Fitting a helical minibinder to a bacterial C1q domain

A surface that mixes charged side chains, exposed backbone and patches of hydrocarbon poses an awkward chemical problem. Polar groups give up water when they are buried and need partners in return, while nonpolar groups need a close fit. The target here, a C1q domain-containing protein from Kitasatospora, presents that mixture across strands, loops and a short helix.

The target sequence is: MSKLTPMSRLPYPEATDPADLPKHLQSLATELDSRTVLRFDDSASRDQAITQPVTGMVAHVKNRGHTTYDGIAWVPLFDQPLAIYLQTTAQSIPSGGTSQLTWPAPQFDTHGGYKSATPTRYTPVMSGHYLVTAQISFSVNPNGGRVVNLLKNGTAGFGQAAHAAIPGTAYNTTVVATGVIYLNGVGDFIEIQVAQNSGSTIATVAPGADSSTKLTVLRVHS

The starting binder, a helical design of 84 residues, is: SKEERMKKILKIYKRNLYHAAEFMKQSGDFKQGLENIDYYRQHFLWPLEDIYPQDSPEYKKFKKLINKVAEERKKELEEFKKKQ

Modelled complex:
């Protein structure tokens, strides 16, 4: 009877085993066949070849990357939440004080962190450190300044951008704030807070091409 | 379970498609709206392929549903565009 290696439990013959090299090679090859990282042109080929996947198997699928079997189903080896939001309706921002920005449905939301009942919030379902970038475009007004704050849980700032309005009558003032924050995945949320002091109510610019008011959220670390 | 995972994925998918259609209606950017619908459909076919083998009855059922929802949203947008 062949023995097994202590860690990978791969079969090898002992000196007292029958001298049957084809049988020993077949035993080793058969065991290795389920323990290597396999490569496939598509998921159909992966599933056709691997009819009884084992937890921890890794299979590379062309144009998808590495997938791993978790005991129930295949999943991408890298599967980080990504959300991208655009304002679709201009939002009026009073002069003085602060305003939380509202977001409509996401342009993209891989893990479902947006709820229409709380349109100011992104509430991720996976804990970790999130990179948050808010591009806020304020309609043309040459007076005063514009401030964008990234808030955790309504009060805790984790990124700010501020600068003077663009002079003249030709250009919107666009302000970009970015920051990284830990969110616990069970209730922590972020919001985008703005302020301006032009002396008049200013609308955000939405909808629009690349200069529109936009929020991007990506989980970057555990 | 596979079914629980697929239900969560479909909920996110249907919500994203609803919102893509609303984005197009509000912005008037019909080309981008239609492209977003196709993008979401493809993006959500990949998890379906990971959960269910392509020759399974579950895969065939859910693929038809994913495609049907996308087509319904496209028709809704095309009809909205005609009324403008």
């Amino acid at each position: 009877m062949s023995k097994l290696t202590p860690m990978s439990r791969l079969p090898y013959p002992e000196a007292t085993d029958p001298a049957d090299l084809p049988k020993h090679l077949q035993s080793l090859a058969t065991e290795l066949d389920s323990r290597t990282v396999l490569r496939f042109d598509d998921s159909a080929s992966r599933d056709q070849a691997i009819t009884q996947p084992v937890t921890g198997m890794v299979a590379h699928v062309k144009n998808r990357g590495h997938t791993t079997y978790d005991g129930i189903a295949w999943v991408p080896l890298f599967d980080q939440p990504l959300a991208i939001y655009l304002q679709t309706t201009a939002q009026s921002i009073p002069s003085g004080g602060t305003s939380q920005l509202t977001w409509p449905a996401p342009q993209f939301d891989t893990h479902g962190g947006y709820k229409s009942a709380t349109p100011t919030r992104y509430t991720p379902v996976m804990s970790g450190h999130y990179l948050v970038t808010a591009q806020i475009s304020f309609s043309v007004n040459p007076n005063g300044g514009r401030v964008v704050n990234l808030l955790k849980n309504g009060t805790a700032g984790f990124g700010q951008a501020a600068h003077a309005a663009i002079p003249g009558t030709a250009y919107n003032t666009t302000v970009v704030a970015t920051g990284v924050i830990y969110l616990n995945g069970v209730g922590d949320f972020i919001e985008i807070q703005v302020a301006q002091n032009s002396g008049s109510t200013i609308a955000t610019v939405a909808p629009g091409a690349d200069s529109s008011t936009k929020l991007t959220v990506l989980r970057v670390h555990s | 379970s596979k079914e629980e995972r697929m239900k969560k994925i479909l909920k996110i998918y249907k919500r994203n498609l609803y919102h893509a259609a609303e984005f197009m209606k509000q912005s008037g950017d019909f080309k981008q709206g239609l492209e977003n619908i196709d993008y979401y459909r493809q993006h959500f076919l990949w998890p379906l392929e990971d959960i269910y083998p392509q020759d399974s009855p579950e895969y065939k059922k859910f693929k038809k549903l994913i495609n049907k929802v996308a087509e319904e949203r496209k028709k809704e947008l095309e009809e909205f565009k005609k009324k403008q």

All structures and outcomes here are computed: a model's judgment of the interface decides each trial, with no laboratory measurement behind it. Each trial makes one or more replacements in the parent sequence, meaning the best binder so far, and is compared with that parent.

1. What does D50A do in the binder's second helix? D50 forms salt bridges with the target's R46 and R64, packs against its W74 and shares a backbone-to-backbone hydrogen bond with that tryptophan. The variant comes out far behind in the prediction, and the model cannot place it with confidence. Alanine keeps the backbone but removes the carboxylate, which suggests that pairing with the arginines helps locate the whole binder.

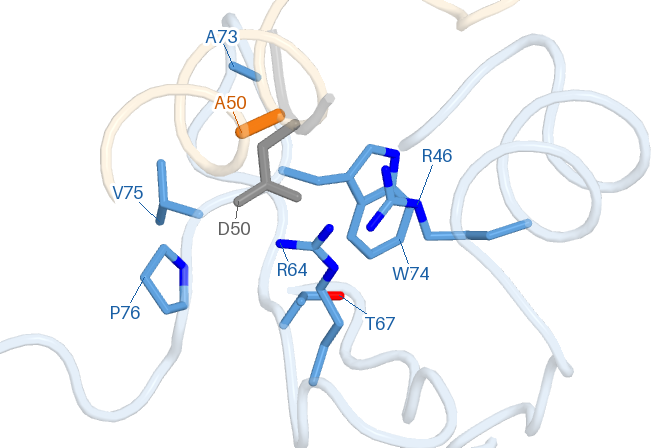
D50A near target R46, R64 and W74, with the old side chain in gray, the new one in orange and target residues in blue. Throughout, dashed lines are the polar contacts of just the one model drawn; only those that persist from model to model count as bonds in the text.

2. How does the binder respond to E49Q/Y52R? E49 hydrogen-bonds to target S43 and, through its backbone, to target R46, while Y52 only grazes target D47. The calculation strongly disfavors the pair, and no reliable docking arrangement emerges. Removing an acid and adding a base near the target's arginines may be electrostatically costly, though the two effects cannot be separated.

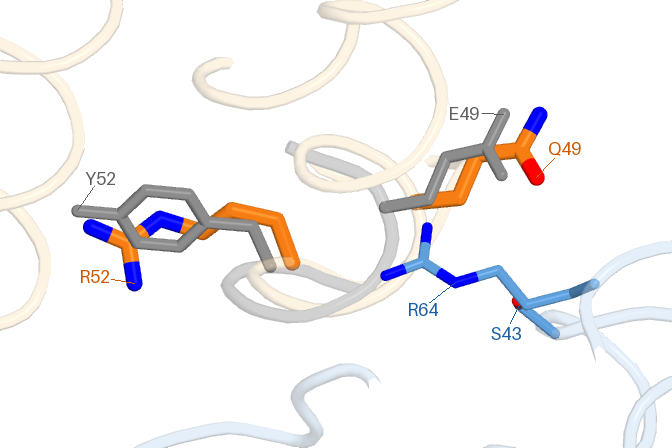
E49Q/Y52R, shown with target S43 and R64.

3. What happens when N36D turns an amide into an acid? N36, in the second helix, makes only slight contact with target Q107. The prediction is essentially unchanged, so the parent stays. The aspartate has no persistent partner, and this marginal position seems able to take a charge at little cost.

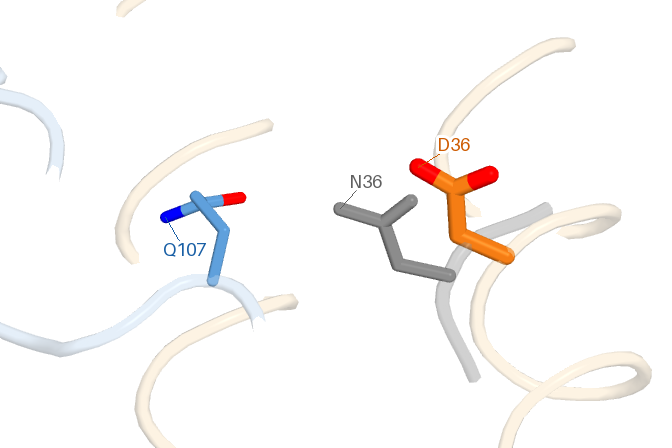
N36D beside target Q107.

4. Does P53E make a difference in the loop after the second helix? P53 brushes against target D47. The variant finishes about level and is not kept. Glutamate makes the same faint contact. Elsewhere, binder R15 and Y40 gain hydrogen bonds to the target backbone, while binder H43 and Q54 lose contacts, so the interface shifts without a net benefit.

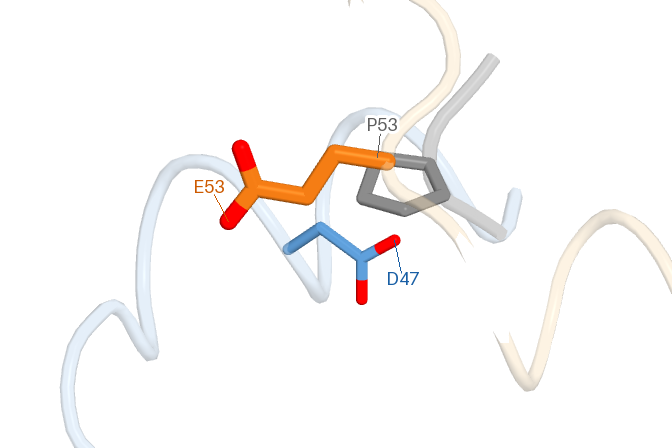
P53E beside target D47.

5. What comes of H19N in the first helix? H19 rests against target A105. The modelled interaction gets stronger, and H19N enters the parent sequence. Asparagine packs against target P106 and Y114 instead. Binder F23 also reaches P106, and binder R15 gains a hydrogen bond to the backbone of target G112, despite coming near the like charge of target K115. Binder H43 and Q54 lose contacts, but the smaller side chain may let the first helix settle better along this loop.

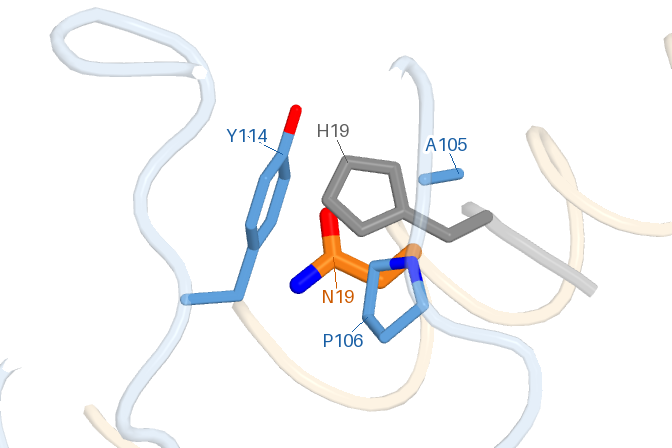
H19N among target A105, P106 and Y114.

6. What if N19A/Y40F trims a polar group from each helix? N19 lies against target P106 and Y114, while Y40 packs on target D109 and hydrogen-bonds to its backbone. This combination falls far behind in the prediction. Alanine touches target A105 instead, and phenylalanine lies against target Q107 and F108 without the hydrogen bond. Binder R15 trades its bond to G112 for one to Y114. The lost amide, the lost hydroxyl or both could be responsible.

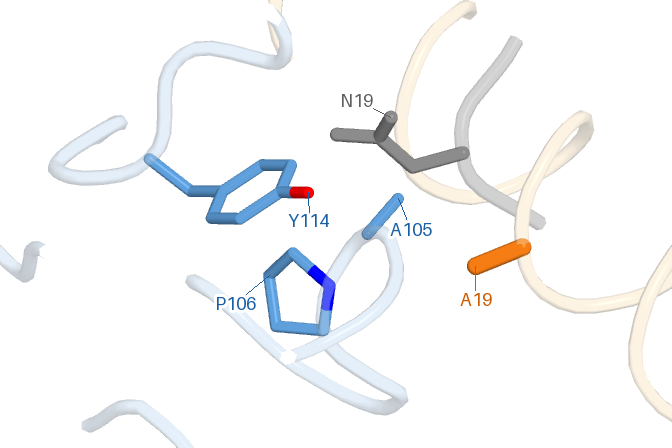
The N19A replacement with target A105, P106 and Y114.

7. How does valine fare in D50V? The parent's aspartate bridges target R46 and R64 and sits against target W74. The calculation disfavors valine by a wide margin and gives no trustworthy placement. Valine offers more hydrocarbon than alanine but likewise has no charge for the arginines, so extra nonpolar bulk apparently cannot stand in for the salt bridges.

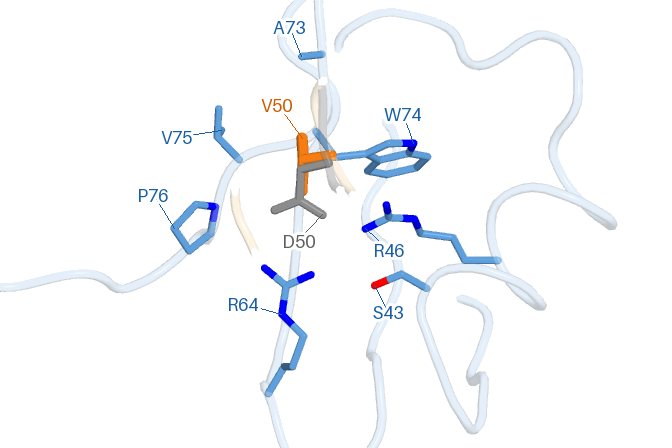
D50V laid onto the earlier design's pose, near target R46, R64 and W74.

8. What is the effect of Q26E? Q26, in the first helix, hydrogen-bonds to target T88 and packs against T88 and P104. The modelled interaction gets weaker. Glutamate scarcely reaches T88, and binder R15 loses its contacts with target G112 and K115. A carboxylate is harder to strip of water than an amide and has no positive partner among these contacts, which may explain its retreat.

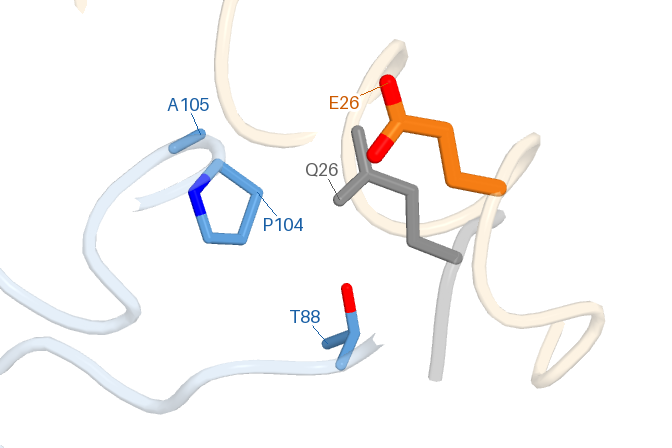
Q26E with target T88, P104 and A105.

9. Where does D50H lead? It puts a polar ring in place of the aspartate that pairs with target R46 and R64. The variant comes out far behind in the prediction, again with no dependable pose. Histidine can hydrogen-bond, but it is bulkier and not negatively charged. Taken with alanine and valine, it points to a need for a compact acid here.

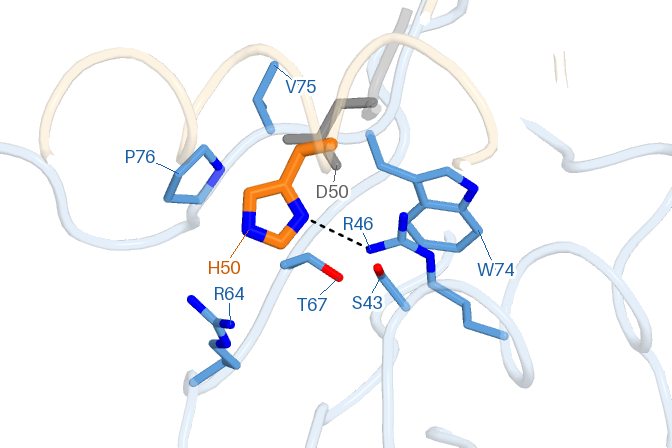
D50H near target R46, R64 and W74.

10. What follows from removing a hydroxyl with Y39F? Y39, in the second helix, packs against target F108. The calculation disfavors the replacement. Phenylalanine still meets F108, although binder N36 loses a hydrogen bond that it makes to the backbone of target Q107 in the current parent. The hydroxyl has no identified partner of its own, so the contacts do not fully explain the drop.

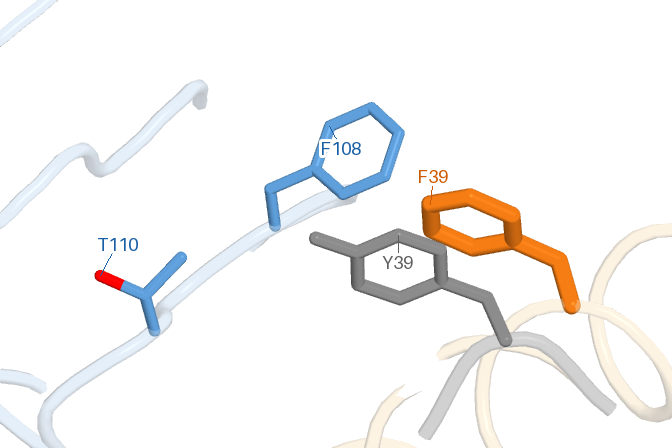
Y39F with target F108 and T110.

11. What does F23T do to the first helix's fit? F23 spreads its ring over target L86, T88, P106 and Q107. The modelled interaction becomes much weaker. Threonine makes a hydrogen bond to the backbone of target A105 but gives up that packing, and binder N19 and Q26 lose packing too. A small polar side chain probably covers too little of this patch.

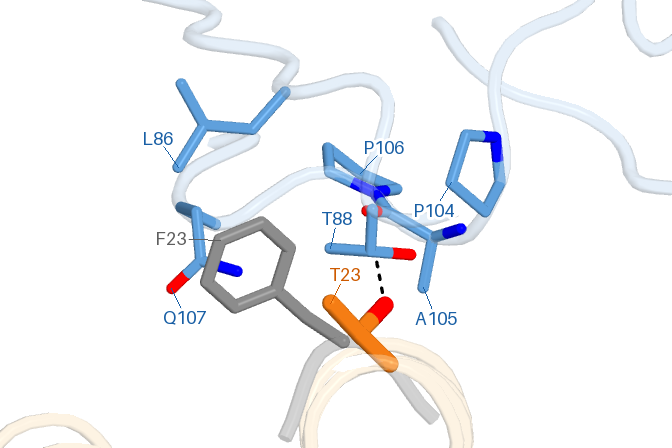
F23T among target L86, T88, A105, P106 and Q107.

12. How does a larger side chain behave in I12F? I12, in the first helix, lightly touches target H111 and G112. The prediction puts this variant far behind. The ring only skims H111, while binder R15 loses its packing on target K115 and binder N19 loses target Y114. The added bulk may disturb the seating of the helix without earning any contact in return.

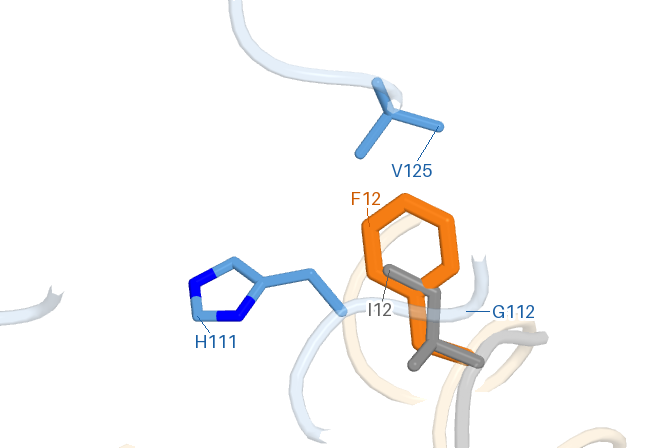
I12F with target H111, G112 and V125.

13. What changes with P47R? Binder P47 sits in the second helix and has no lasting contact with the target. The calculation favors arginine, and P47R is carried forward. The new residue hydrogen-bonds to the backbone of target W74 and packs against target P76. Its length seems to recruit surface that proline cannot reach, and removing a proline may also ease the helix.

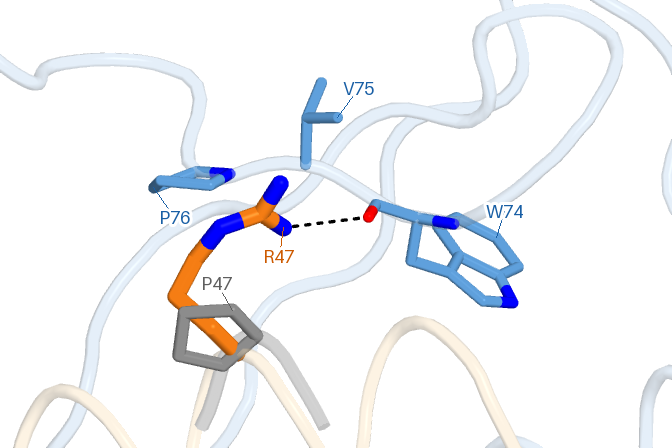
P47R beside target W74, V75 and P76.

14. What does Q26N/Q32I bring? Q26 packs on and hydrogen-bonds to target T88, whereas Q32, in the second helix, has no regular partner on the target. The pair comes out ahead in the prediction, and both replacements join the parent sequence. N26 packs against target P104, and I32 just reaches target Q107. Binder R47 exchanges its hydrogen bond to target W74 for a salt bridge with target D79. Neither replacement can be credited alone, but the hydrogen bond from position 26 to T88 appears dispensable.

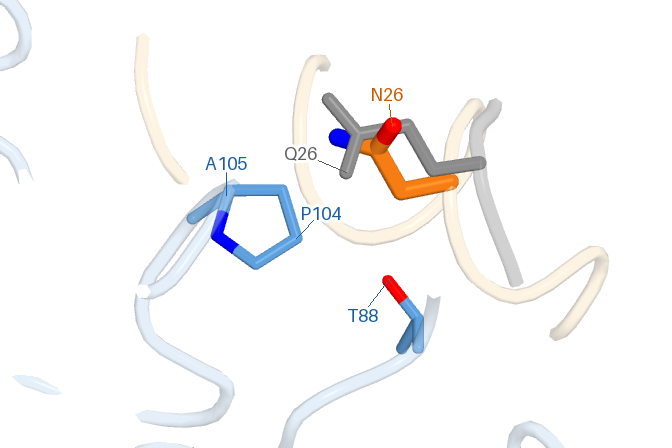
The Q26N replacement with target T88, P104 and A105.

15. What happens when N16L swaps an amide for hydrocarbon? N16, in the first helix, hydrogen-bonds to the backbone of target D109, T110 and G112. The calculation rates the two about equally, and asparagine stays. Leucine packs against D109 and T110 instead. Those hydrogen bonds look important, but packing with a lower cost of shedding water may be a fair trade for them.

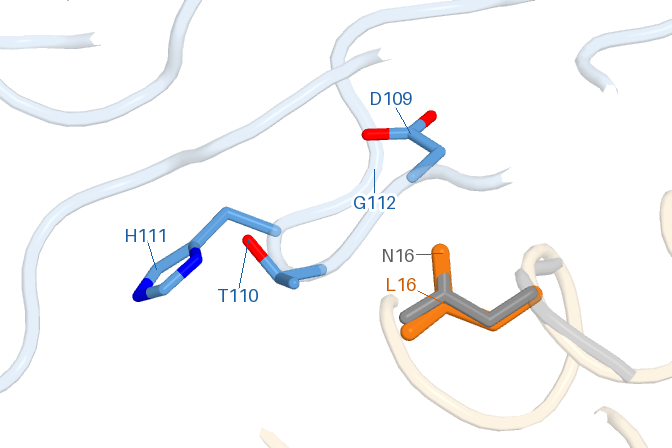
N16L along target D109, T110, H111 and G112.

16. How does N19I/F23L play out? N19 now packs on target P106 and hydrogen-bonds to the backbone of target Y114, while F23 covers target L86, T88, P106 and Q107. The modelled interaction weakens sharply. Isoleucine touches A105, P106 and Q107 but lacks the hydrogen bond, leucine no longer reaches P106, and binder R15 loses its hold on target G112. Either replacement could be at fault, though the result fits a preference for an amide at 19 and a ring at 23.

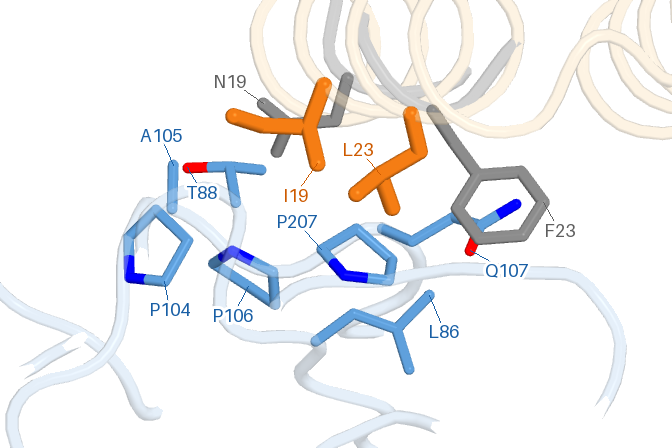
F23L and N19I, with the old binder laid onto the new pose, near target L86, T88, A105, P106 and Q107.

17. What is the consequence of Y39R? The parent's tyrosine leans on target F108. Arginine comes out behind in the prediction. Although arginine can lie against aromatic rings, here it finds no consistent contact. Lost packing is a plausible cause, but phenylalanine kept that packing and also fell behind, so tyrosine seems to contribute something beyond its ring.

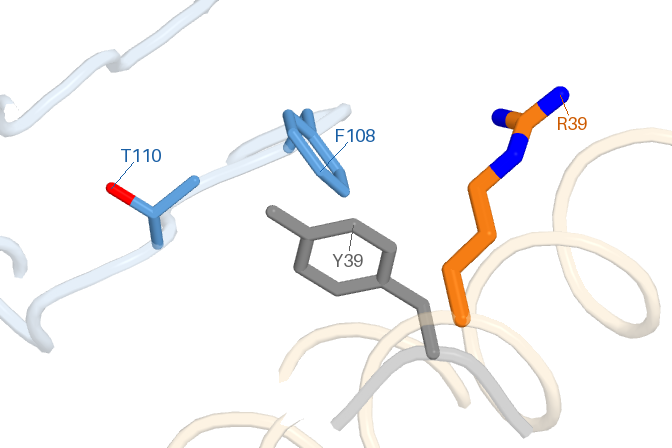
Y39R with target F108 and T110.

18. What does an added hydroxyl do in F23Y? F23 lies across target L86, T88, P106 and Q107. The predicted interaction holds about steady, and the parent is retained. Tyrosine keeps the packing on L86, P106 and Q107, loses T88 and adds a hydrogen bond to Q107. Set beside threonine, this suggests that the site accepts a hydroxyl as long as the broad ring remains.

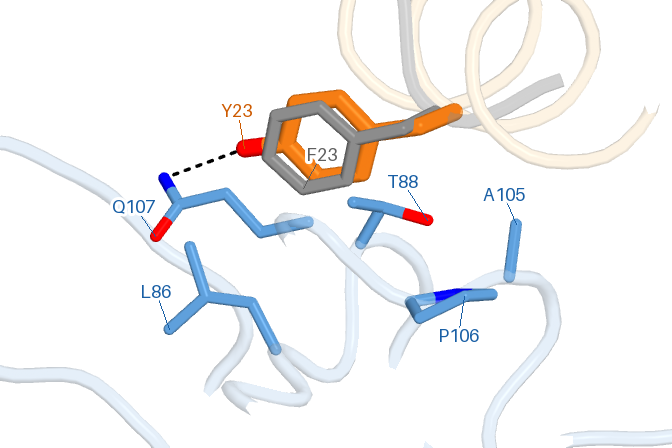
F23Y among target L86, T88, P106 and Q107.

The best design overall is the parent established in trial 14, carrying H19N/Q26N/Q32I/P47R. It comes out far ahead of the starting binder in the prediction, and its interface is modelled with confidence.

Its sequence is: SKEERMKKILKIYKRNLYNAAEFMKNSGDFKIGLENIDYYRQHFLWRLEDIYPQDSPEYKKFKKLINKVAEERKKELEEFKKKQ

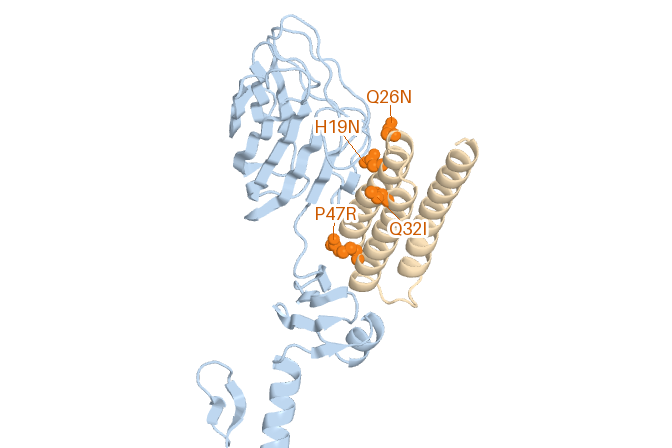
The whole final complex, with the target in pale blue, the binder in pale orange and the side chains that differ from the start as orange spheres.

The predictions favor a binder that holds this target in two regions. One is the charged patch around target R46, R64 and W74, which calls for aspartate at binder position 50. Beside it, arginine at 47 reaches target P76 and D79, and E49 hydrogen-bonds to target S43. The other is the target's stretch from P104 to K115, together with L86 and T88. Here the calculation prefers an aromatic ring at binder position 23, a small amide at 19 and tyrosine at 39 against target F108. Tyrosine at 40 is worth keeping, and N26 with I32 is favored, although the evidence for these comes from paired replacements. Position 16 accepts asparagine or leucine, and the peripheral positions 36 and 53 tolerate an acid in the starting design.

The calculations argue against removing the acid at 50, making the 49 and 52 pair more positive, shrinking 23 to a small polar residue, putting glutamate at 26 or placing a bulky ring at 12. Nonpolar residues at 19 also look risky, though they appear only alongside other replacements.